# Designing a minibinder against a trypanosomatid AMMECR1 domain protein

The target is an AMMECR1 domain-containing protein from Trypanosomatidae. Its site offers an exposed strand edge, flanked by hydrophobic side chains and a few charged ones.

Target sequence: MTTLATPDMAAYCFDVILAKLKNTNTPQCPSSIPNTSSPIFVTYKVLPNDDLRGCIGSFMSLPLHEQLRNLASAAAFEDSRFPPIDINELPQLLCTVSLLHSFESCSKWDDWIIGTHGIIITYKQRSSTYLPSVAVEQGFDHLQTVKGLLAKGGYHGPIDGKVLSSIQMNRYQVSSTSIKFKEKQLLKA

Starting binder, 65 residues: VNFELDEEYKRRLKEKYGGRLVKIIKEENGYLFIFEVPDFGAYVAQFVTDPDTEKELDEFLRFVQ

Structure prediction before any mutation:
């Protein structure tokens, strides 16, 4: 069973950080959110320009209730690129929850769809990954993406058929949903 | 009962991983280690519950580099 991102996951992230900003107990994650295990990312952006405000994720497949609670807080308060989120900012924030799912082995180095799949390669016992958006944002084709991942994993040599046939590759997809802080009250209505 | 990292071990981890290790956060059942991963425009967290913390972090970093 594949759990996908839902708006109430993003709403819960706001509930977590609001509780911390008000010094109240962190609320329990609603039972409507399945406590299945998944890697996730939590992202906050400042509207209307969608400026990054914090983003922390994990590739560990852990139960969602714990993941959402911990990473909602970490993305808001522990992303050292930014000051901790202040309560006065909340009305301007967008929260995105991204779940990684549908991990599959690839038969060949190009057995994935640009824009749909993130990929994980392993070469000489070193692994690296790009999220699905990276190839699109950079304008990479399949080979350029694999070359970038090999370099990220420490391989800077020639990319020939022997190298390409030697890599282990998995692909995955990302389900994302976003809500504005102002919208979470409408979901609870 | 709870898993605890002593301060000398934390210092060695910070020294070993340098600026890539951004923060170590104590949680109820373990530690959240936050690393910078430039390619994602994000930091990536690894939750560690095992006293063999260095091994878990080394494996994690080989994965996300």
């Amino acid at each position: 069973m594949t759990t996908l991102a839902t708006p109430d996951m993003a709403a819960y992230c706001f509930d977590v950080i609001l509780a911390k900003l008000k010094n109240t107990n962190t609320p329990q994650c609603p039972s409507s959110i399945p406590n299945t295990s998944s890697p996730i990312f939590v992202t906050y952006k400042v509207l209307p320009n969608d400026d990054l405000r914090g983003c922390i994720g994990s590739f560990m497949s852990l139960p969602l209730h714990e993941q959402l609670r911990n990473l909602a807080s970490a993305a808001a308060f522990e992303d050292s690129r930014f000051p901790p989120i202040d309560i006065n900012e909340l009305p301007q924030l967008l929260c995105t929850v991204s779940l990684l799912h549908s991990f599959e082995s690839c038969s060949k180095w190009d057995d994935w769809i640009i824009g749909t799949h993130g990929i994980i390669i392993t070469y000489k016992q070193r692994s690296s990954t790009y999220l699905p958006s990276v190839a699109v944002e950079q304008g990479f084709d399949h080979l350029q993406t694999v070359k970038g991942l090999l370099a990220k994993g420490g391989y800077h040599g020639p990319i020939d058929g022997k190298v390409l046939s030697s890599i282990q590759m998995n692909r995955y997809q990302v389900s994302s949903t976003s809500i504005k802080f102002k919208e979470k009250q409408l979901l609870k209505a | 009962v709870n898993f605890e990292l002593d301060e000398e071990y934390k210092r060695r981890l910070k020294e070993k991983y340098g600026g890539r290790l951004v923060k170590i956060i104590k949680e109820e059942n373990g530690y959240l280690f936050i690393f910078e991963v430039p390619d994602f425009g994000a930091y990536v967290a690894q939750f560690v519950t095992d006293p063999d913390t260095e091994k878990e972090l080394d494996e994690f970093l080989r994965f996300v580099q």

At the start, the binder's third strand pairs with target Cys55 and Gly57, while its second helix rests against target Phe59. All structures and binding effects described here are computed by a structure prediction model, not measured in a laboratory.

## Round 1

What does V22E, in the binder's first strand, do?

Prediction: It is predicted to be tolerated, and the starting design remains the running best. Glutamate hydrogen-bonds to target Ser80, which valine only grazes, but binder Tyr43 loses its packing against target Asp79 and Ser80. Gain and loss may cancel.

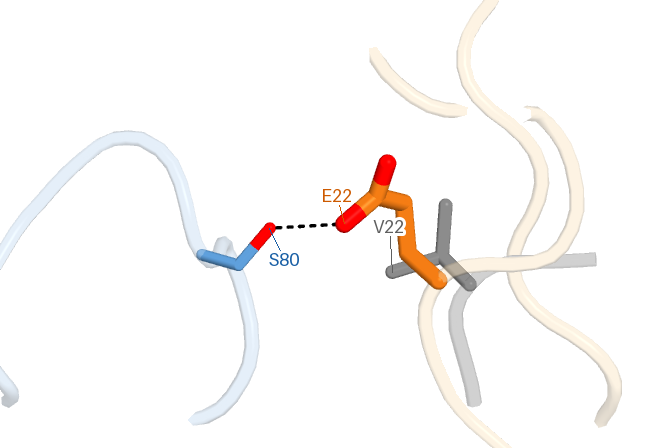
V22E beside target Ser80, with the old side chain gray, the new one orange and the target's residues blue. In every panel, a dashed line is a polar contact in that particular model; the text follows the consensus of the predictions, so the two can differ.

## Round 2

How does L32M, in the second strand, fare?

Prediction: It is predicted to boost binding and is kept. Leucine brushes target Ala74, whereas methionine brushes target Asn70 and Leu71. A flexible chain may suit this helical surface, though such light contacts explain little.

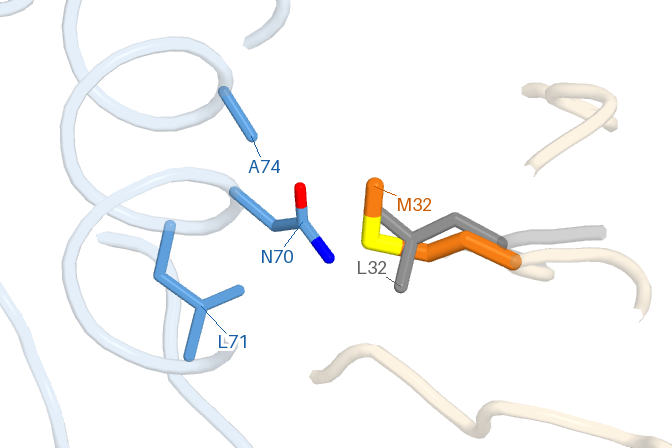
L32M with target Asn70, Leu71 and Ala74.

## Round 3

What follows from G41P, in the loop before the third strand?

Prediction: The variant is expected to be a stronger binder and becomes the running best. Glycine's faint contacts with target Leu52, Cys55 and Arg81 give way to a backbone hydrogen bond with Arg81, also seen in the starting design. Proline may steady the loop enough to outweigh a lost salt bridge between binder Asp39 and target Lys152.

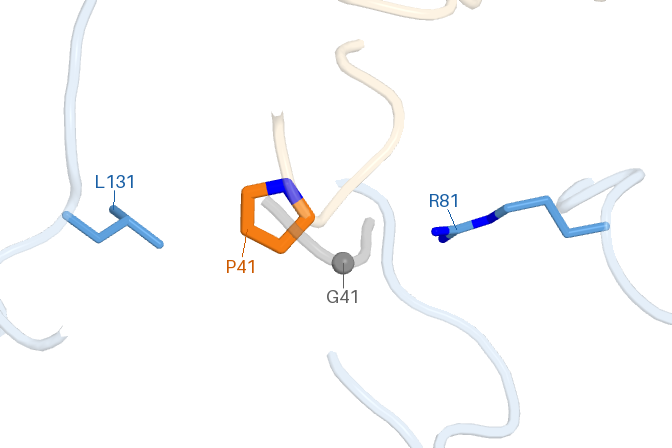
G41P with target Arg81 and Leu131.

## Round 4

What happens when loop substitutions G18K and P38K accompany Y43R in the third strand?

Prediction: The trio is predicted to be advantageous and carries forward. Binder Lys18 makes no lasting contact, and Lys38 just reaches target Lys152. Arg43 preserves the strand pairing but loses tyrosine's contacts with target Asp79 and Ser80, and lies near the like charge of target Arg81. Binder Arg62 gains a backbone hydrogen bond with target Ser127. No single substitution can be credited.

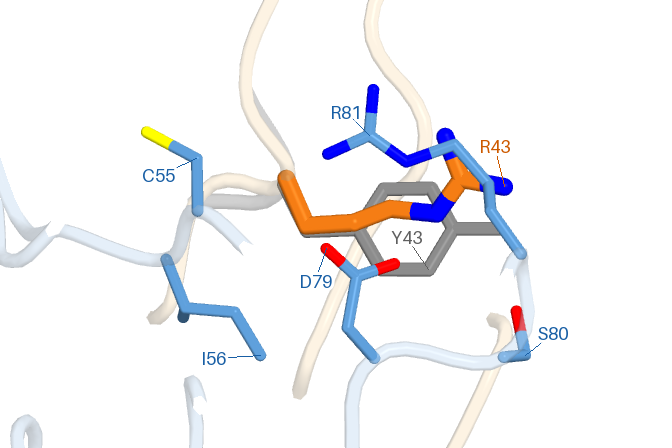
Y43R with target Cys55, Ile56, Asp79, Ser80 and Arg81.

## Round 5

How do A45I, in the third strand, and V64E, in the second helix, fare together?

Prediction: The pair scores far below the running best and is dropped. Isoleucine adds packing against target Ile56 and Leu71, but binder Met32 loses target Asn70, Leu71 and Ala74, suggesting crowding. Glu64 still meets target Phe59, now placing a charge against its ring. Either could be responsible.

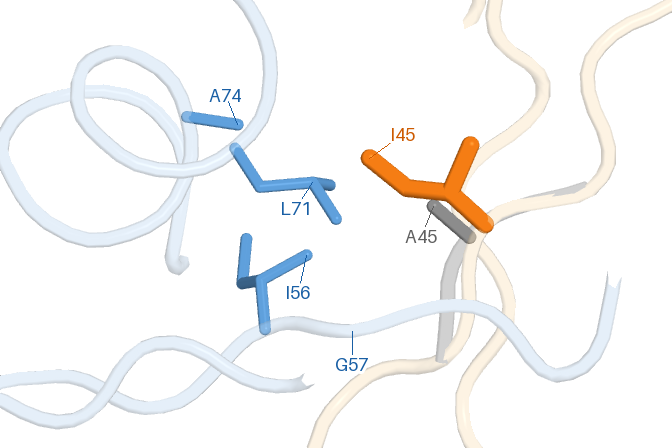
A45I with target Ile56, Gly57, Leu71 and Ala74.

## Round 6

What is the effect of I34L, in the second strand?

Prediction: It scores level with the running best and is not adopted. Leucine retains target Ile56 and adds target Glu78, while binder Met32 loses target Leu71. Either hydrophobic shape appears to fit.

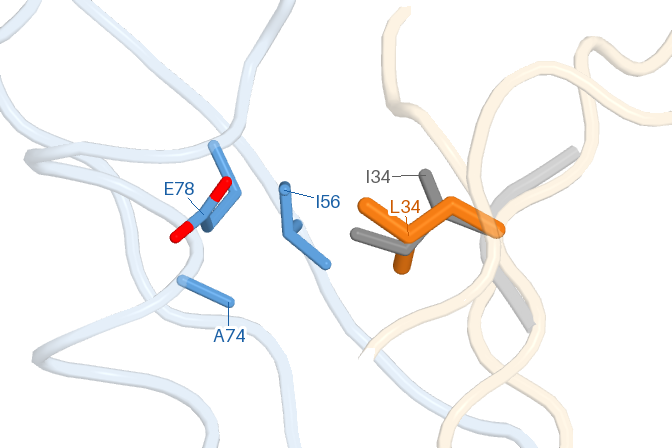
I34L with target Ile56, Ala74 and Glu78.

## Round 7

What does A42W, just before the third strand, do?

Prediction: It is predicted to diminish binding greatly and is discarded. Tryptophan keeps alanine's partners, target Phe41 and Cys55, and reaches target Leu131. Binder Phe40, however, loses target Phe41 and Leu131, so the bulky ring probably displaces it.

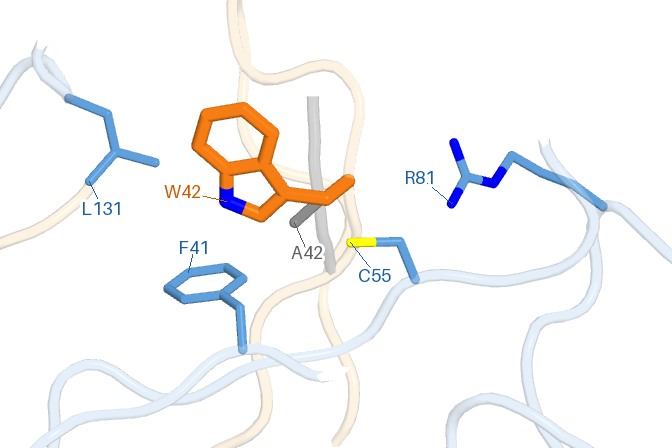
A42W with target Phe41, Cys55, Arg81 and Leu131.

## Round 8

What comes of combining loop substitutions F40L and A42I with Q65W at the C-terminus?

Prediction: This variant is expected to be a weaker binder and is set aside. Leu40 loses phenylalanine's packing against target Phe41, Phe59 and Leu131, while Ile42 keeps alanine's partners. Trp65 trades target Gly153 for Phe59, Thr129 and Lys152, and binder Phe63 loses Phe59. Disrupted hydrophobic packing is plausible, but no substitution is isolated.

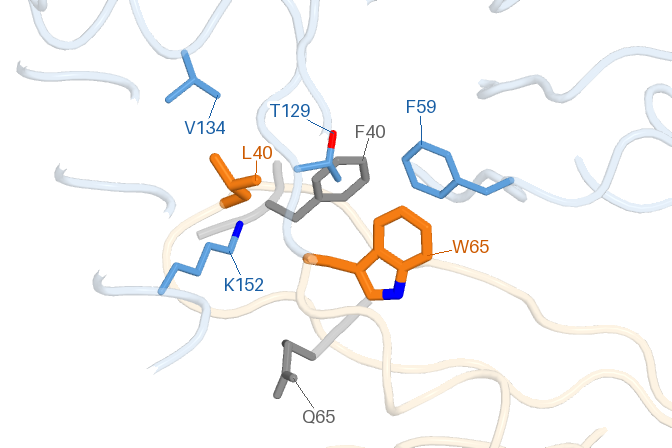
Q65W and F40L, with the old binder overlaid on the new pose, near target Phe59, Thr129, Val134 and Lys152.

## Round 9

How does A45Y, in the third strand, fare?

Prediction: It is predicted to be severely damaging, so alanine stays. Tyrosine keeps the backbone hydrogen bonds and reaches target Gln67 and Leu71. Yet binder Met32 loses target Leu71 and Ala74, and binder Phe47 loses target Leu62. As with isoleucine, bulk here seems to dislodge neighbors.

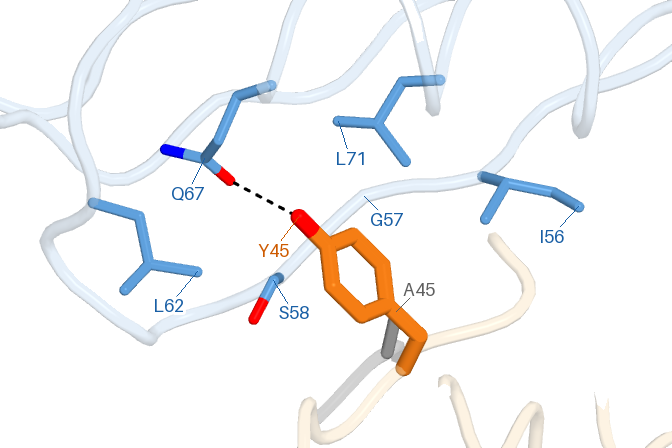
A45Y with target Ile56, Gly57, Ser58, Leu62, Gln67 and Leu71.

## Round 10

What does F47K, farther along that strand, do?

Prediction: Binding is predicted to be about unchanged, and phenylalanine stays. Lysine still lies against target Met60 and Leu62, presumably through its hydrocarbon stem, and forms a salt bridge with target Glu66. Elsewhere, binder Glu27 gains a hydrogen bond to target Asn70, while binder Met32 loses target Ala74.

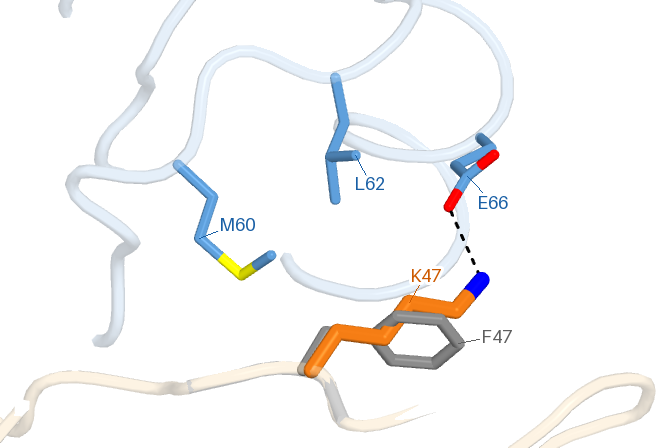
F47K with target Met60, Leu62 and Glu66.

## Round 11

What follows from F63P, in the second helix?

Prediction: The variant is predicted to bind more weakly and is dropped. Phenylalanine nestles against target Phe59 and Ile120, whereas proline merely skims target Ser127. Besides removing that hydrophobic packing, proline may distort the helix.

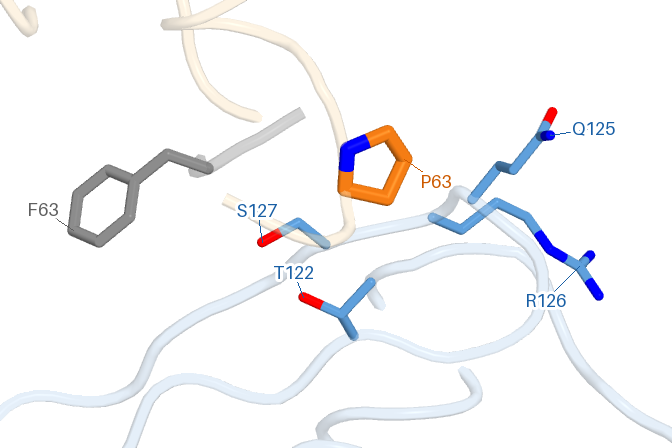
F63P, with the old binder overlaid on the new pose, near target Thr122, Gln125, Arg126 and Ser127.

## Round 12

How do loop substitutions K38Y and D39E fare together?

Prediction: They score below the running best and are not kept. Binder position 38 grazes target Lys152 before and after, while position 39 shifts its light contact from Lys152 to target Tyr130. These contacts do not explain the decline.

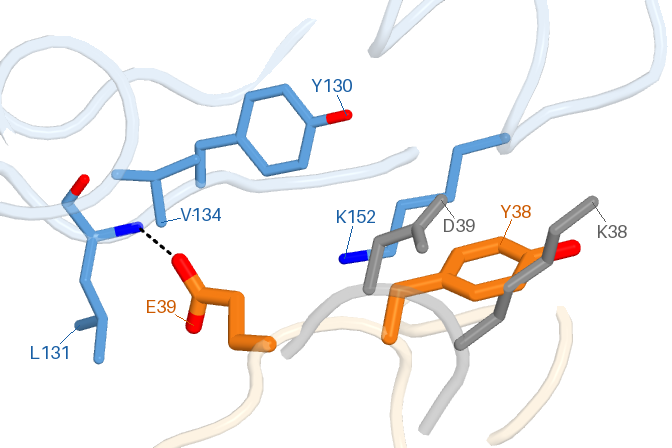
D39E and K38Y with target Tyr130, Leu131, Val134 and Lys152.

## Round 13

What is the effect of A42L, in the same loop?

Prediction: A much weaker binder is expected, so alanine remains. Leucine holds target Phe41 but loses target Cys55, and binder Phe40 loses its contact with that phenylalanine. Together with the tryptophan and isoleucine variants, this suggests room for only a small side chain.

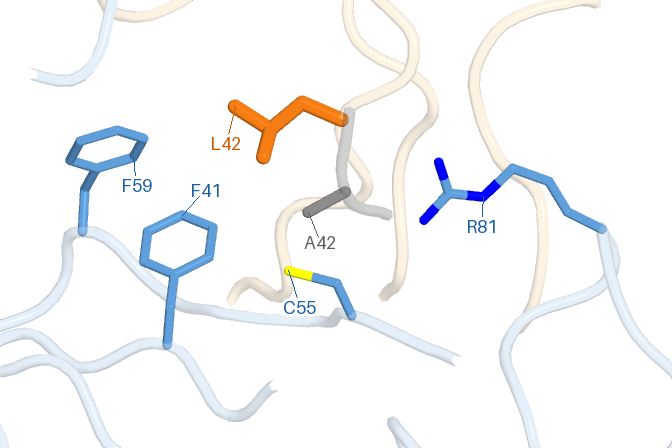
A42L with target Phe41, Cys55, Phe59 and Arg81.

## Round 14

What happens with E27I and F40M, in separate loops?

Prediction: The variant is predicted to bind more tightly and becomes the running best. Ile27, like glutamate, only brushes target Asn70. Met40 keeps target Phe59 and Leu131 but releases target Phe41. Flexible methionine may fit this patch better than branched leucine, although the contacts neither explain the gain nor assign it to one substitution.

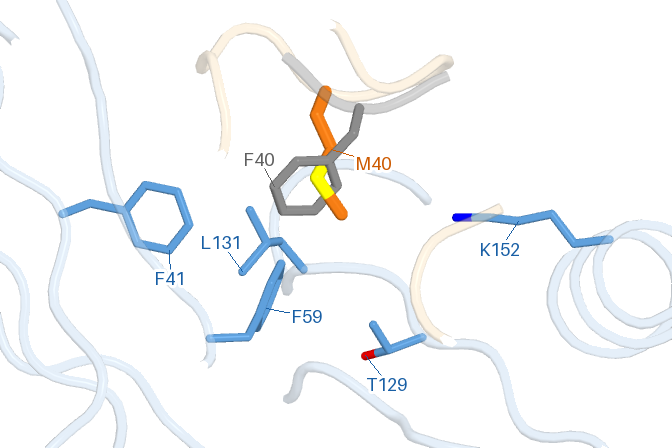
F40M with target Phe41, Phe59, Thr129, Leu131 and Lys152.

## Round 15

How does F47K fare in the third strand of this running best?

Prediction: It is again predicted to be tolerated and is not adopted. Lysine retains target Met60 and Leu62 but gives up the ring's contacts with target Ser58, Asn70 and Leu71. Its salt bridge with target Glu66 may compensate.

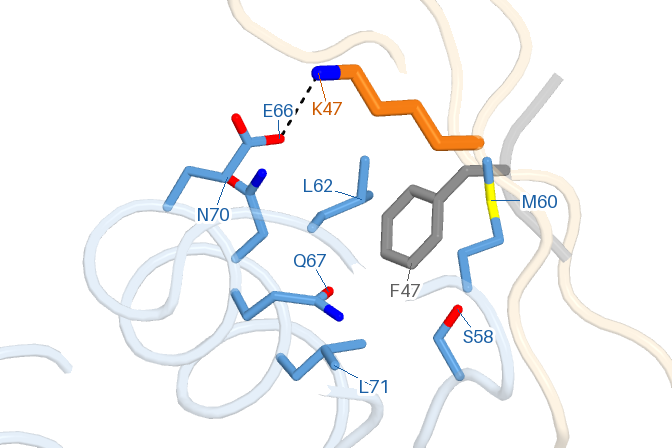
F47K with target Ser58, Met60, Leu62, Glu66, Asn70 and Leu71.

## Round 16

What does F47G do at the same position?

Prediction: It scores far below the running best and is discarded. Of phenylalanine's broad packing, only a faint touch on target Met60 survives. Unlike lysine, glycine has no side chain to cover this surface, and it may also loosen the strand.

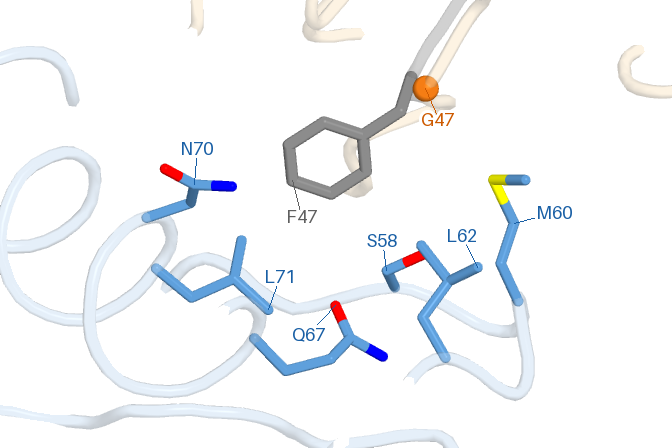
F47G with target Ser58, Met60, Leu62, Asn70 and Leu71.

## Round 17

What follows from I25V, in the first strand?

Prediction: It is predicted to be neutral, and isoleucine stays. Both side chains rest against target Glu78, so isoleucine's extra carbon appears dispensable.

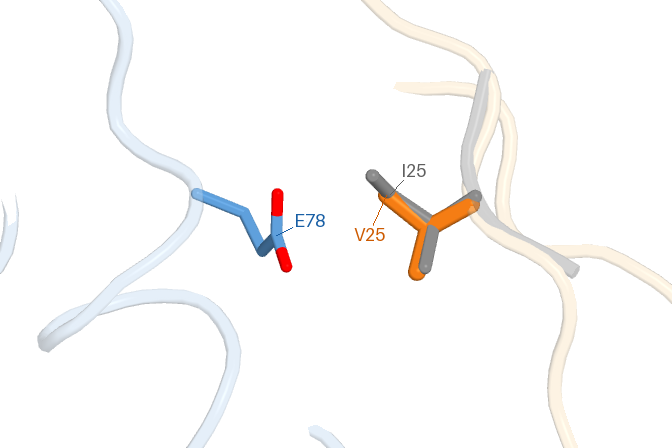
I25V with target Glu78.

## What this target wants from a binder

The overall best design comes from round 14 and carries G18K, E27I, L32M, P38K, F40M, G41P and Y43R. It scores far above the start, with a confidently predicted interface.

Final sequence: VNFELDEEYKRRLKEKYKGRLVKIIKIENGYMFIFEVKDMPARVAQFVTDPDTEKELDEFLRFVQ

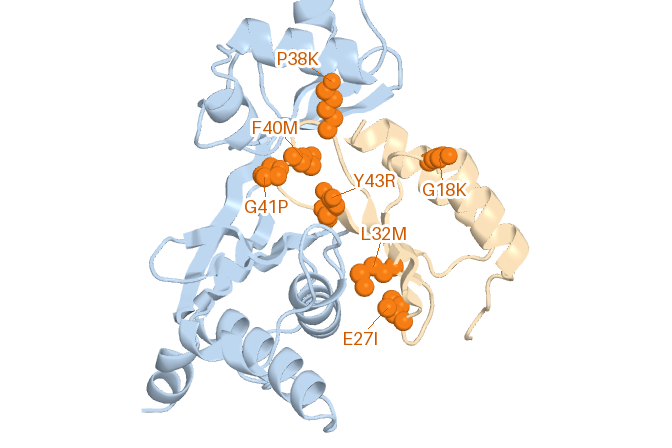
The final complex, target pale blue and binder pale orange, with side chains that differ from the start as orange spheres.

The predictions favor backbone pairing from binder positions 43 and 45 to target Cys55 and Gly57, surrounded by hydrophobic packing. Binder Met40, Val44, Phe63 and Val64 gather around target Phe59, and isoleucine or leucine at 34 covers target Ile56. Position 47 needs a chain long enough to cover target Met60 and Leu62, whether phenylalanine or lysine. Binder Lys23 forms a salt bridge with target Glu78, supported by isoleucine or valine at 25.

Methionine at 32 and proline at 41 are each favored individually, while the other retained substitutions are supported only in groups.

The predictions also favor keeping alanine at binder positions 42 and 45, where larger side chains appear to crowd their neighbors even when they add contacts. They argue against glycine at 47, proline at 63, and K38Y combined with D39E.